The target is the epoxyqueuosine reductase QueH from Dehalococcoides mccartyi.

Target sequence: MAPKLLLHGCCAHCTAYSFKYWQEQGFAVSVYWYNPNIHPFMEHQSRLEAMRKLSAEMGFELITEPSYHMAEYFKNVSANVDGRCRICFDMRLGQTAAYAAGHGYEYFSSSLFISPHQKHQDAVCSAEALAKETGVRFAYADLRKRYSDSRHITKPLDLYRQQYCGCVYSEYERFGKPNSPA

Starting antibody Fv, numbered sequentially along each chain: VH: EVQLLESGGGLVQPGGSLRLSCAASGFTFSKYEMSWVRQAPGKGLEWVSEISYSGYTIYYADSVKGRFTISRDNSKNTLYLQMNSLRAEDTAVYYCARDRGYWSGYDFDYWGQGTTVTVSS VL: QAVLTQPASLSASPGASASLTCTLRSGINVGTYRIYWYQQKPGSPPQYLLRYKSDSDKQQGSGVPSRFSGSKDASANAGILLISGLQSEDEADYYCMIWYSDAYVFGGGTKLTVL

Predicted starting complex, target first:
Amino acid sequence: MAPKLLLHGCCAHCTAYSFKYWQEQGFAVSVYWYNPNIHPFMEHQSRLEAMRKLSAEMGFELITEPSYHMAEYFKNVSANVDGRCRICFDMRLGQTAAYAAGHGYEYFSSSLFISPHQKHQDAVCSAEALAKETGVRFAYADLRKRYSDSRHITKPLDLYRQQYCGCVYSEYERFGKPNSPA
Amino acid sequence: EVQLLESGGGLVQPGGSLRLSCAASGFTFSKYEMSWVRQAPGKGLEWVSEISYSGYTIYYADSVKGRFTISRDNSKNTLYLQMNSLRAEDTAVYYCARDRGYWSGYDFDYWGQGTTVTVSS
Amino acid sequence: QAVLTQPASLSASPGASASLTCTLRSGINVGTYRIYWYQQKPGSPPQYLLRYKSDSDKQQGSGVPSRFSGSKDASANAGILLISGLQSEDEADYYCMIWYSDAYVFGGGTKLTVL
Repeated sequence: MAPKLLLHGCCAHCTAYSFKYWQEQGFAVSVYWYNPNIHPFMEHQSRLEAMRKLSAEMGFELITEPSYHMAEYFKNVSANVDGRCRICFDMRLGQTAAYAAGHGYEYFSSSLFISPHQKHQDAVCSAEALAKETGVRFAYADLRKRYSDSRHITKPLDLYRQQYCGCVYSEYERFGKPNSPA
Repeated sequence: EVQLLESGGGLVQPGGSLRLSCAASGFTFSKYEMSWVRQAPGKGLEWVSEISYSGYTIYYADSVKGRFTISRDNSKNTLYLQMNSLRAEDTAVYYCARDRGYWSGYDFDYWGQGTTVTVSS
Repeated sequence: QAVLTQPASLSASPGASASLTCTLRSGINVGTYRIYWYQQKPGSPPQYLLRYKSDSDKQQGSGVPSRFSGSKDASANAGILLISGLQSEDEADYYCMIWYSDAYVFGGGTKLTVL
């Protein structure tokens, strides 16, 4: 029996190759959507719809429980906006690991580890700590050199193209005035 | 077959330093977390330190924080423990232990034979 | 108070069963922890036996006989290592271990004597 791996999907564009990679490593892979960091709600829905299209095209199971939990994101982040990335990883990967522990998954991972735009070390540290805490194994691969392979898979699908990392803080940092934090 | 071979133990004076090495073979070293565990003469097991397979997460027992440094070189399949400011209570057999990996392996599923560190004047 | 407490010694007859306990400190719930068990014979390094969190989350070490098994006693807040069909070669020190507060913590060990 193939070991079961729960793959947190941060977005469709990162998930396409990440899913393929873990499937090729011999796992029975399900993709888990929990991204309370994506704002506003319509941006979250646009990214989720892209993931649903990818699921249909690639044939993977997509799990979209529990709810969006936007308010809990802001509750946890608002006192430390500068350090928010680690808090965000802890929330998203923590929910993934907890779901894996409760539903018979031996392993968890994330499409975050293909992204050249994420704080890779912080995400790895978060996942490693959560694996010890929950007892679910963290399946790690540094796939950043394979990011173009993921875009090659998704480009023909004409999926929604996200313009910032996901949170309103990152939106302001990207598109704010030149004298503001980008 | 999995093999872990520790080296670098010896007699050292209090306040001195030693560097332990653990040569690994028979498995893909870079896909496993690794730990040092020690055992004082006639005593039980005491975990010392752990390093993740990526090297990004490191943990230490309170008794060694600030004095010991764990590291690994995945290109040489080798785990290290730099021990500084050694004390008499650091006297023990030091084991290299394989921790969890991607596909299999469970916390401390394989152990080396150990290397003895004696801290005495 | 120690995080994990094990009895210092236990005796049992060949062919009988031995039940080794690993009690967690008050305030730490055994139900949420994966309990690891190790065997150590004199002059040798420890050997991994098994781990147990629940019947759906357990694992036997490679080459470890099925007569070794793990369980928990929730009312005693303890992990249990059961060894059935005791053999003379089972005489050893047995350690439990958990991950607690950013550290691996071992119990003090139980010396099992097979009489």

All structures and binding outcomes here are computed predictions, not measurements.

## Trial 1

Problem: The starting design, our first parent sequence, has no reliable pose from which to read contacts. What does heavy K31A+E50D+Y102L do?

Solution: The mutations are predicted to be neutral. The antibody still finds no convincing place on the target, and the parent sequence stays.

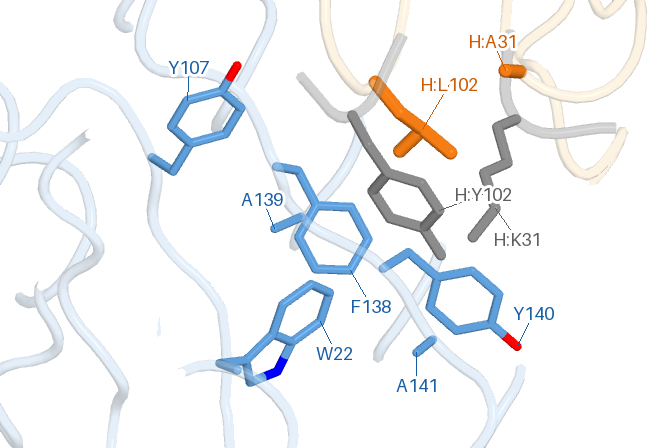
Heavy Y102L and K31A with target W22, Y107 and F138 to A141, with old side chains gray, new ones orange and target residues blue. Throughout, dashed lines are the polar contacts of just the one model drawn; some don't hold up in repeat predictions, and the text doesn't count them.

## Trial 2

Problem: Again with no contacts to go on, what follows from heavy D99W+R100F+W103R+Y106E and light R51Y?

Solution: Predicted binding is just as poor. Reworking the charges and aromatic rings of CDR-H3 this way yields no dependable pose, and nothing is kept.

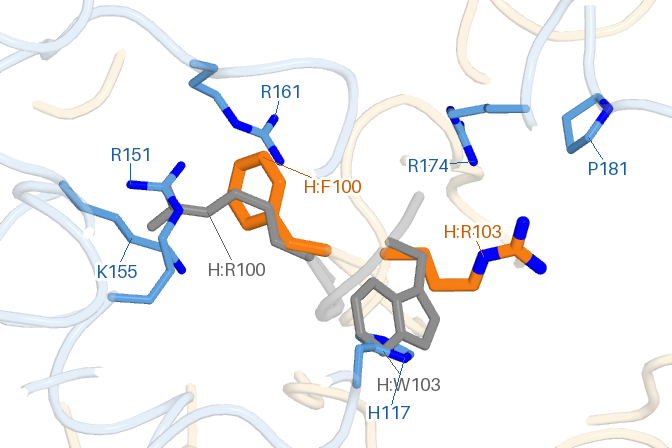
Heavy R100F and W103R, with the old binder overlaid on the new pose, near target R151, K155 and R161.

## Trial 3

Problem: From the same start, how does heavy E50D+Y53S+Y56W+Y106D with light D102K fare?

Solution: It brings a large predicted gain and becomes the parent sequence. Along a target helix, heavy D50 forms a salt bridge with K132, and heavy W56 lies against Q121, V124 and C125. Heavy S53 and D106 only graze target E128 and R137, respectively, while light K102 makes no lasting contact. Charge pairing and a broad ring covering the helix plausibly anchor the pose, but no single mutation can take the credit.

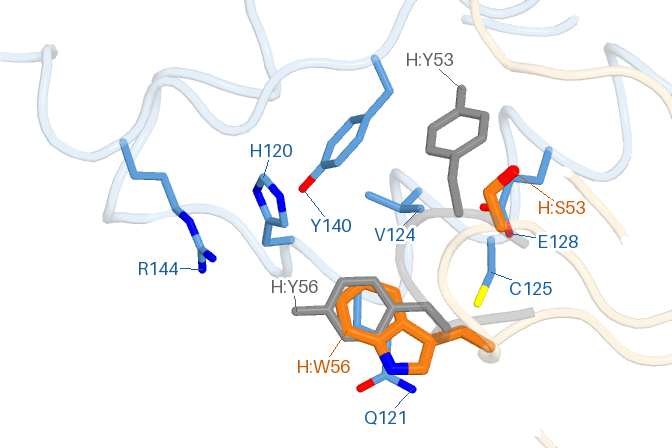
Heavy Y56W and Y53S with target Q121, V124, C125 and E128.

## Trial 4

Problem: Heavy S53 brushes target E128. Heavy R100 hydrogen-bonds to the backbone of target A131 and rests against the similarly charged K132. What happens with heavy S53Y+R100D?

Solution: The pair is expected to reduce affinity sharply and is dropped. No reliable pose remains. Renewed bulk at heavy 53, loss of the arginine's contacts, or both may outweigh any relief of repulsion.

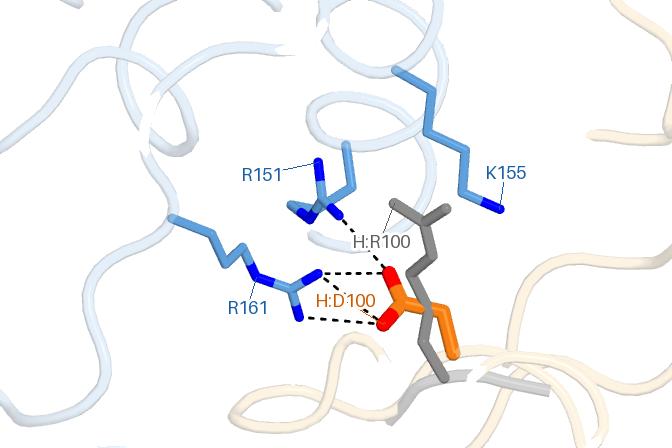
Heavy R100D, with the old binder overlaid on the new pose, near target R151, K155 and R161.

## Trial 5

Problem: Heavy Y102 hydrogen-bonds to target E128 and lies against F138 and Y140, whereas heavy D107 and Y110 make no stable contact. What does heavy Y102L+D107A+Y110I do?

Solution: The set is predicted to be harmless, but offers no advance and is not kept. Heavy L102 meets target Y107 and A139, with a backbone hydrogen bond to the former. Heavy W103 leaves target W22 and Y107 and replaces heavy S104 in bonding to target R137. These exchanges may roughly cancel.

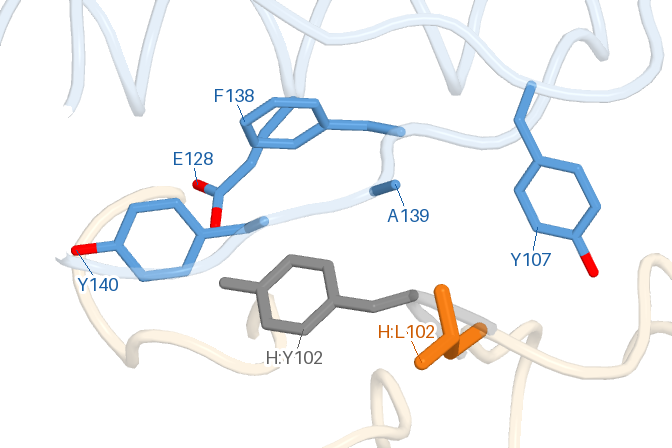
Heavy Y102L with target Y107, E128 and F138 to Y140.

## Trial 6

Problem: Heavy Y102 still touches target E128, F138 and Y140, heavy D106 grazes target R137, and light D57 has no regular partner. What about heavy Y102L+D106E with light D57N?

Solution: This is predicted to be helpful and becomes the parent sequence. Heavy L102 and E106 touch the target only lightly, and light N57 makes no stable contact. Elsewhere, heavy T57 and Y59 settle against target E128 and K132, respectively, and heavy R100 moves its hydrogen bond from the backbone of target A131 to G135. The benefit may lie in this rearrangement, although heavy D99 loses its salt bridge to target K132.

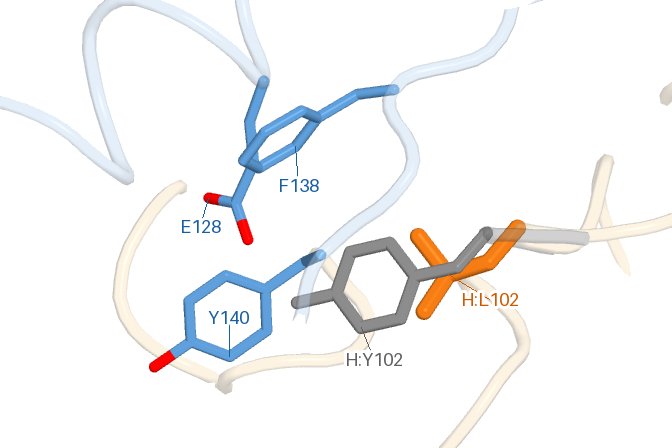
Heavy Y102L with target E128, F138 and Y140.

## Trial 7

Problem: Heavy S54 hydrogen-bonds to target E128, while heavy K31 and light T32 lack lasting contacts. How does heavy K31D+S54V with light T32K compare?

Solution: Predicted affinity is about unchanged, so the parent sequence stays. Heavy V54 leans on target Y140 but has no hydroxyl for E128. Amid other contact shifts, the new packing may simply offset the lost bond.

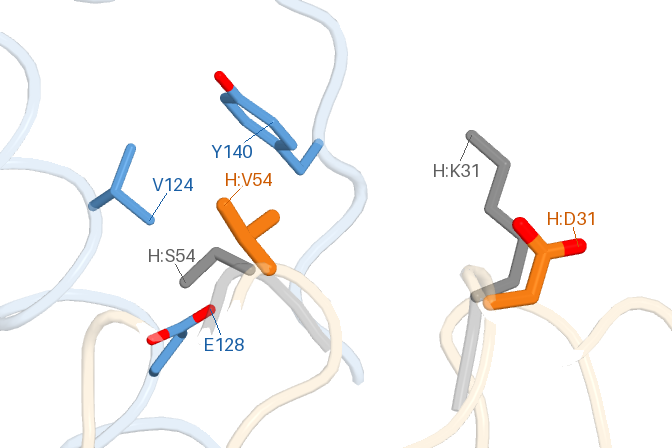
Heavy S54V and K31D with target V124, E128 and Y140.

## Trial 8

Problem: Heavy E106 only skims target R137, and light N57 has no steady partner. Does reverting them, with heavy E106D and light N57D, matter?

Solution: Yes, it is a predicted loss and is discarded. Heavy D106 has no stable contact, heavy Y59 leaves target K132, and heavy R100 returns to target A131, near the positive K132. At least one reverted residue therefore contributes, perhaps glutamate through its longer reach.

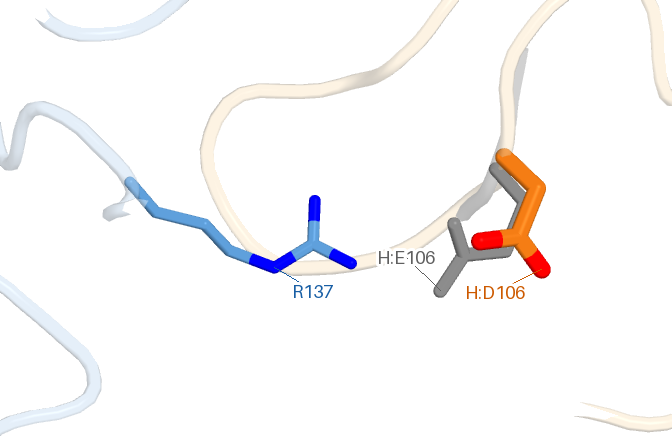
Heavy E106D with target R137.

## Trial 9

Problem: Heavy S53 makes only glancing contact with target E128. What does heavy S53K do alone?

Solution: It is predicted to be very harmful and is rejected. Although lysine could in principle pair with glutamate, the pose is no longer reliable. Tyrosine here also accompanies a lost pose in trial 4, suggesting that this position needs a small side chain.

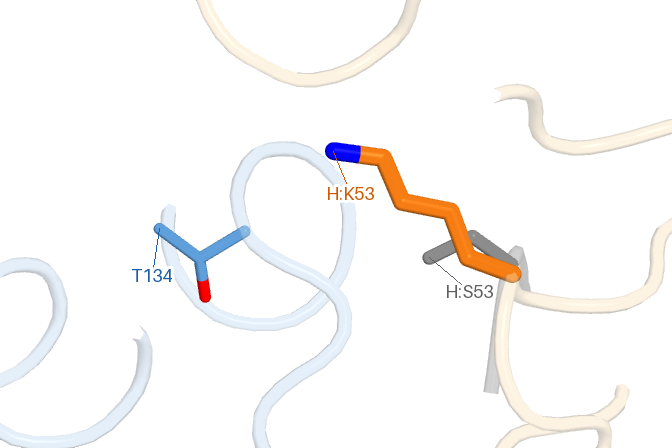
Heavy S53K, with the old binder overlaid on the new pose, near target T134.

## Trial 10

Problem: Heavy S54 bonds to target E128, and heavy D107 has no consistent contact. What comes of heavy S54T+D107E?

Solution: The pair is expected to enhance affinity and is carried forward. Heavy T54 keeps the hydrogen bond and also presses against target Y140, plausibly combining serine's hydroxyl with valine's branching. Heavy E107 makes no stable contact, though an indirect role is possible. Heavy D99 regains its salt bridge with target K132, and light R34 adds hydrogen bonds to the backbone of target E133 and T134.

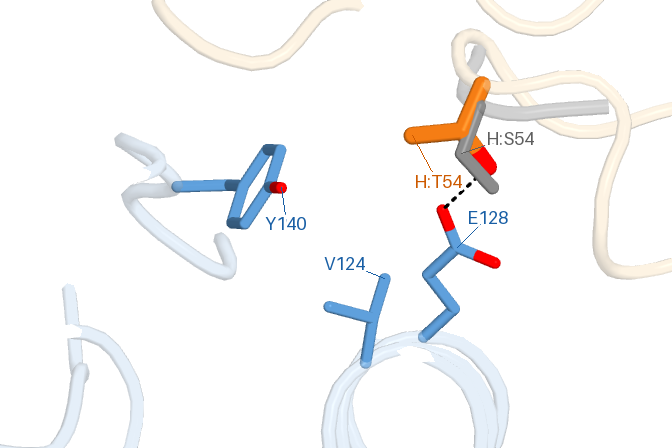
Heavy S54T with target V124, E128 and Y140.

## Trial 11

Problem: Heavy T54 touches target E128 and Y140, heavy E106 now forms a salt bridge with target R137, and heavy E107 has no steady partner. What does heavy T54S+E106F+E107D do?

Solution: A large predicted loss leaves the parent sequence in place. Heavy S54 holds target E128 but not Y140, heavy F106 merely grazes target R137, and heavy W103 comes off target W22. Losing a charge pair along with this packing probably explains the drop.

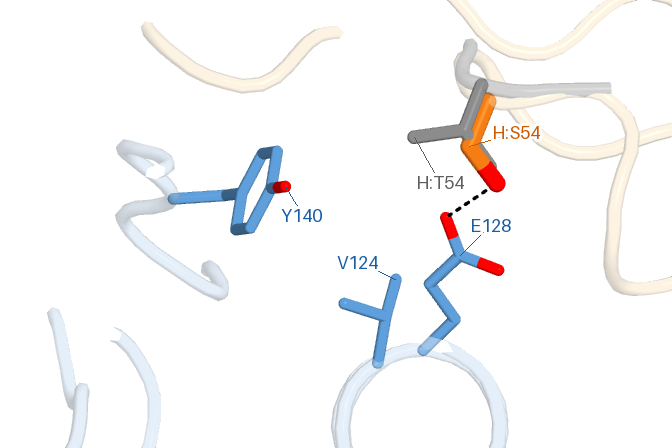
Heavy T54S with target V124, E128 and Y140.

## Trial 12

Problem: Heavy T54 contacts target E128 and Y140, while heavy E107 and Y110 lack lasting contacts. How does heavy T54S+E107A+Y110I fare?

Solution: It is expected to reduce affinity and is not kept. Heavy S54 again retains only target E128, and light R34 loses its bond to the backbone of target E133. The missing methyl group is a plausible cause, though not isolated. Keeping heavy E106 may be why the loss is milder than in trial 11.

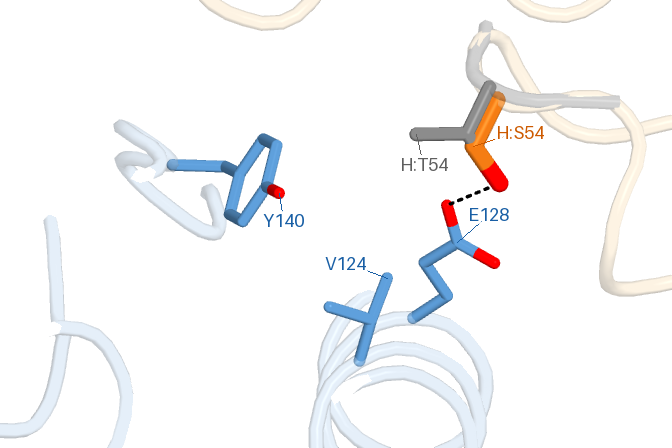
Heavy T54S beside target V124, E128 and Y140.

## Trial 13

Problem: Heavy G105 makes a backbone hydrogen bond to target R137. Light R34 bonds to the backbone of target K132, E133 and T134, and light W99 lies against target K132 and E133, hydrogen-bonding to the latter. What follows from heavy G105R with light R34Q+W99N?

Solution: The combination is predicted to be severely harmful and is dropped. No dependable pose survives. The smaller light-chain residues may give up important contacts, and arginine may not fit where glycine sits, but these effects cannot be separated.

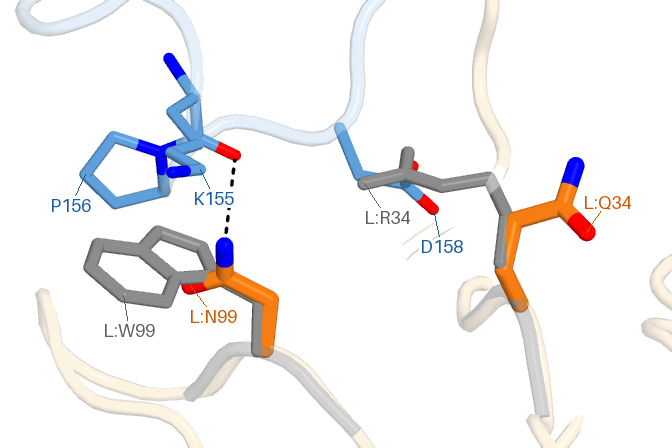
Light R34Q and W99N, with the old binder overlaid on the new pose, near target K155, P156 and D158.

## Trial 14

Problem: Light T32 has no stable contact with the target. What does light T32K do alone?

Solution: It is predicted to be harmless but no better, so the parent sequence stays. The lysine also finds no steady partner, which probably explains the tolerance, although light R34 loses its bond to the backbone of target E133.

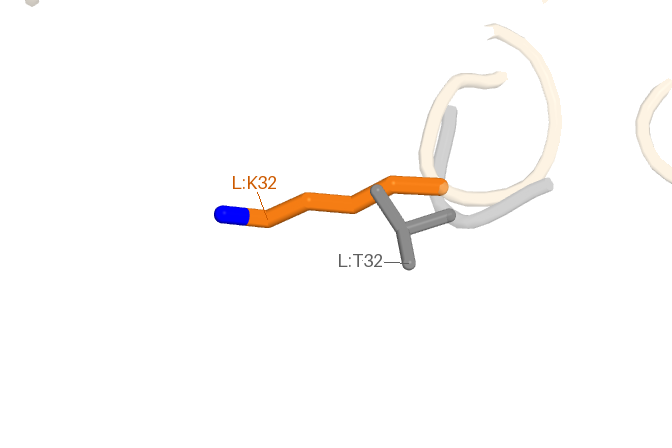
Light T32K, with no target residue near enough to draw.

## What the predictions favor

The best design comes from trial 10 and is a large predicted gain over the start. It carries heavy E50D+Y53S+S54T+Y56W+Y102L+Y106E+D107E and light D57N+D102K.

Final sequence: VH: EVQLLESGGGLVQPGGSLRLSCAASGFTFSKYEMSWVRQAPGKGLEWVSDISSTGWTIYYADSVKGRFTISRDNSKNTLYLQMNSLRAEDTAVYYCARDRGLWSGEEFDYWGQGTTVTVSS VL: QAVLTQPASLSASPGASASLTCTLRSGINVGTYRIYWYQQKPGSPPQYLLRYKSDSNKQQGSGVPSRFSGSKDASANAGILLISGLQSEDEADYYCMIWYSKAYVFGGGTKLTVL

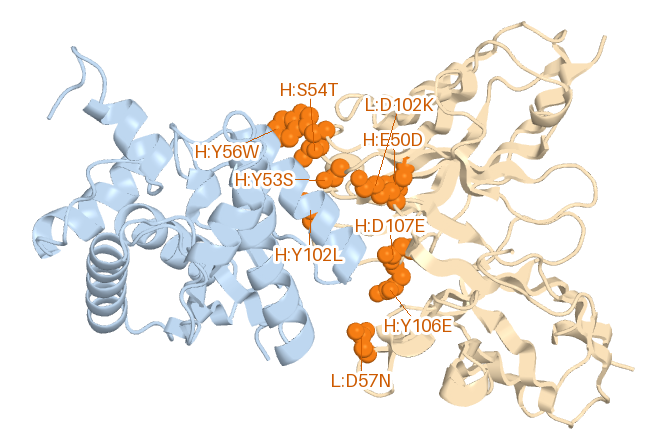
The final complex, with the target pale blue, the binder pale orange and side chains that differ from the start as orange spheres.

The modelled interface centers on a target helix and the loop after it. On the helix, the predictions favor surrounding target K132 with acids (heavy E33, D50 and D99) and aromatic rings (heavy Y59, light W99 and light Y104). Target E128 takes hydrogen bonds from the small hydroxyl-bearing heavy S52, T54 and T57, with heavy T54 also reaching target Y140. The large ring of heavy W56 covers target H120, Q121 and V124.

At the loop, they favor glutamate at heavy 106 opposite target R137, which also takes backbone hydrogen bonds from heavy G101, S104 and G105. Light R34 and heavy R100 hold the target backbone from K132 to G135, while heavy W103 rests on target W22 and F27.

The predictions argue against a large residue at heavy 53. Less directly, since the mutations come in groups, they discourage giving up heavy T54 or E106, or replacing heavy R100, heavy G105, light R34 or light W99.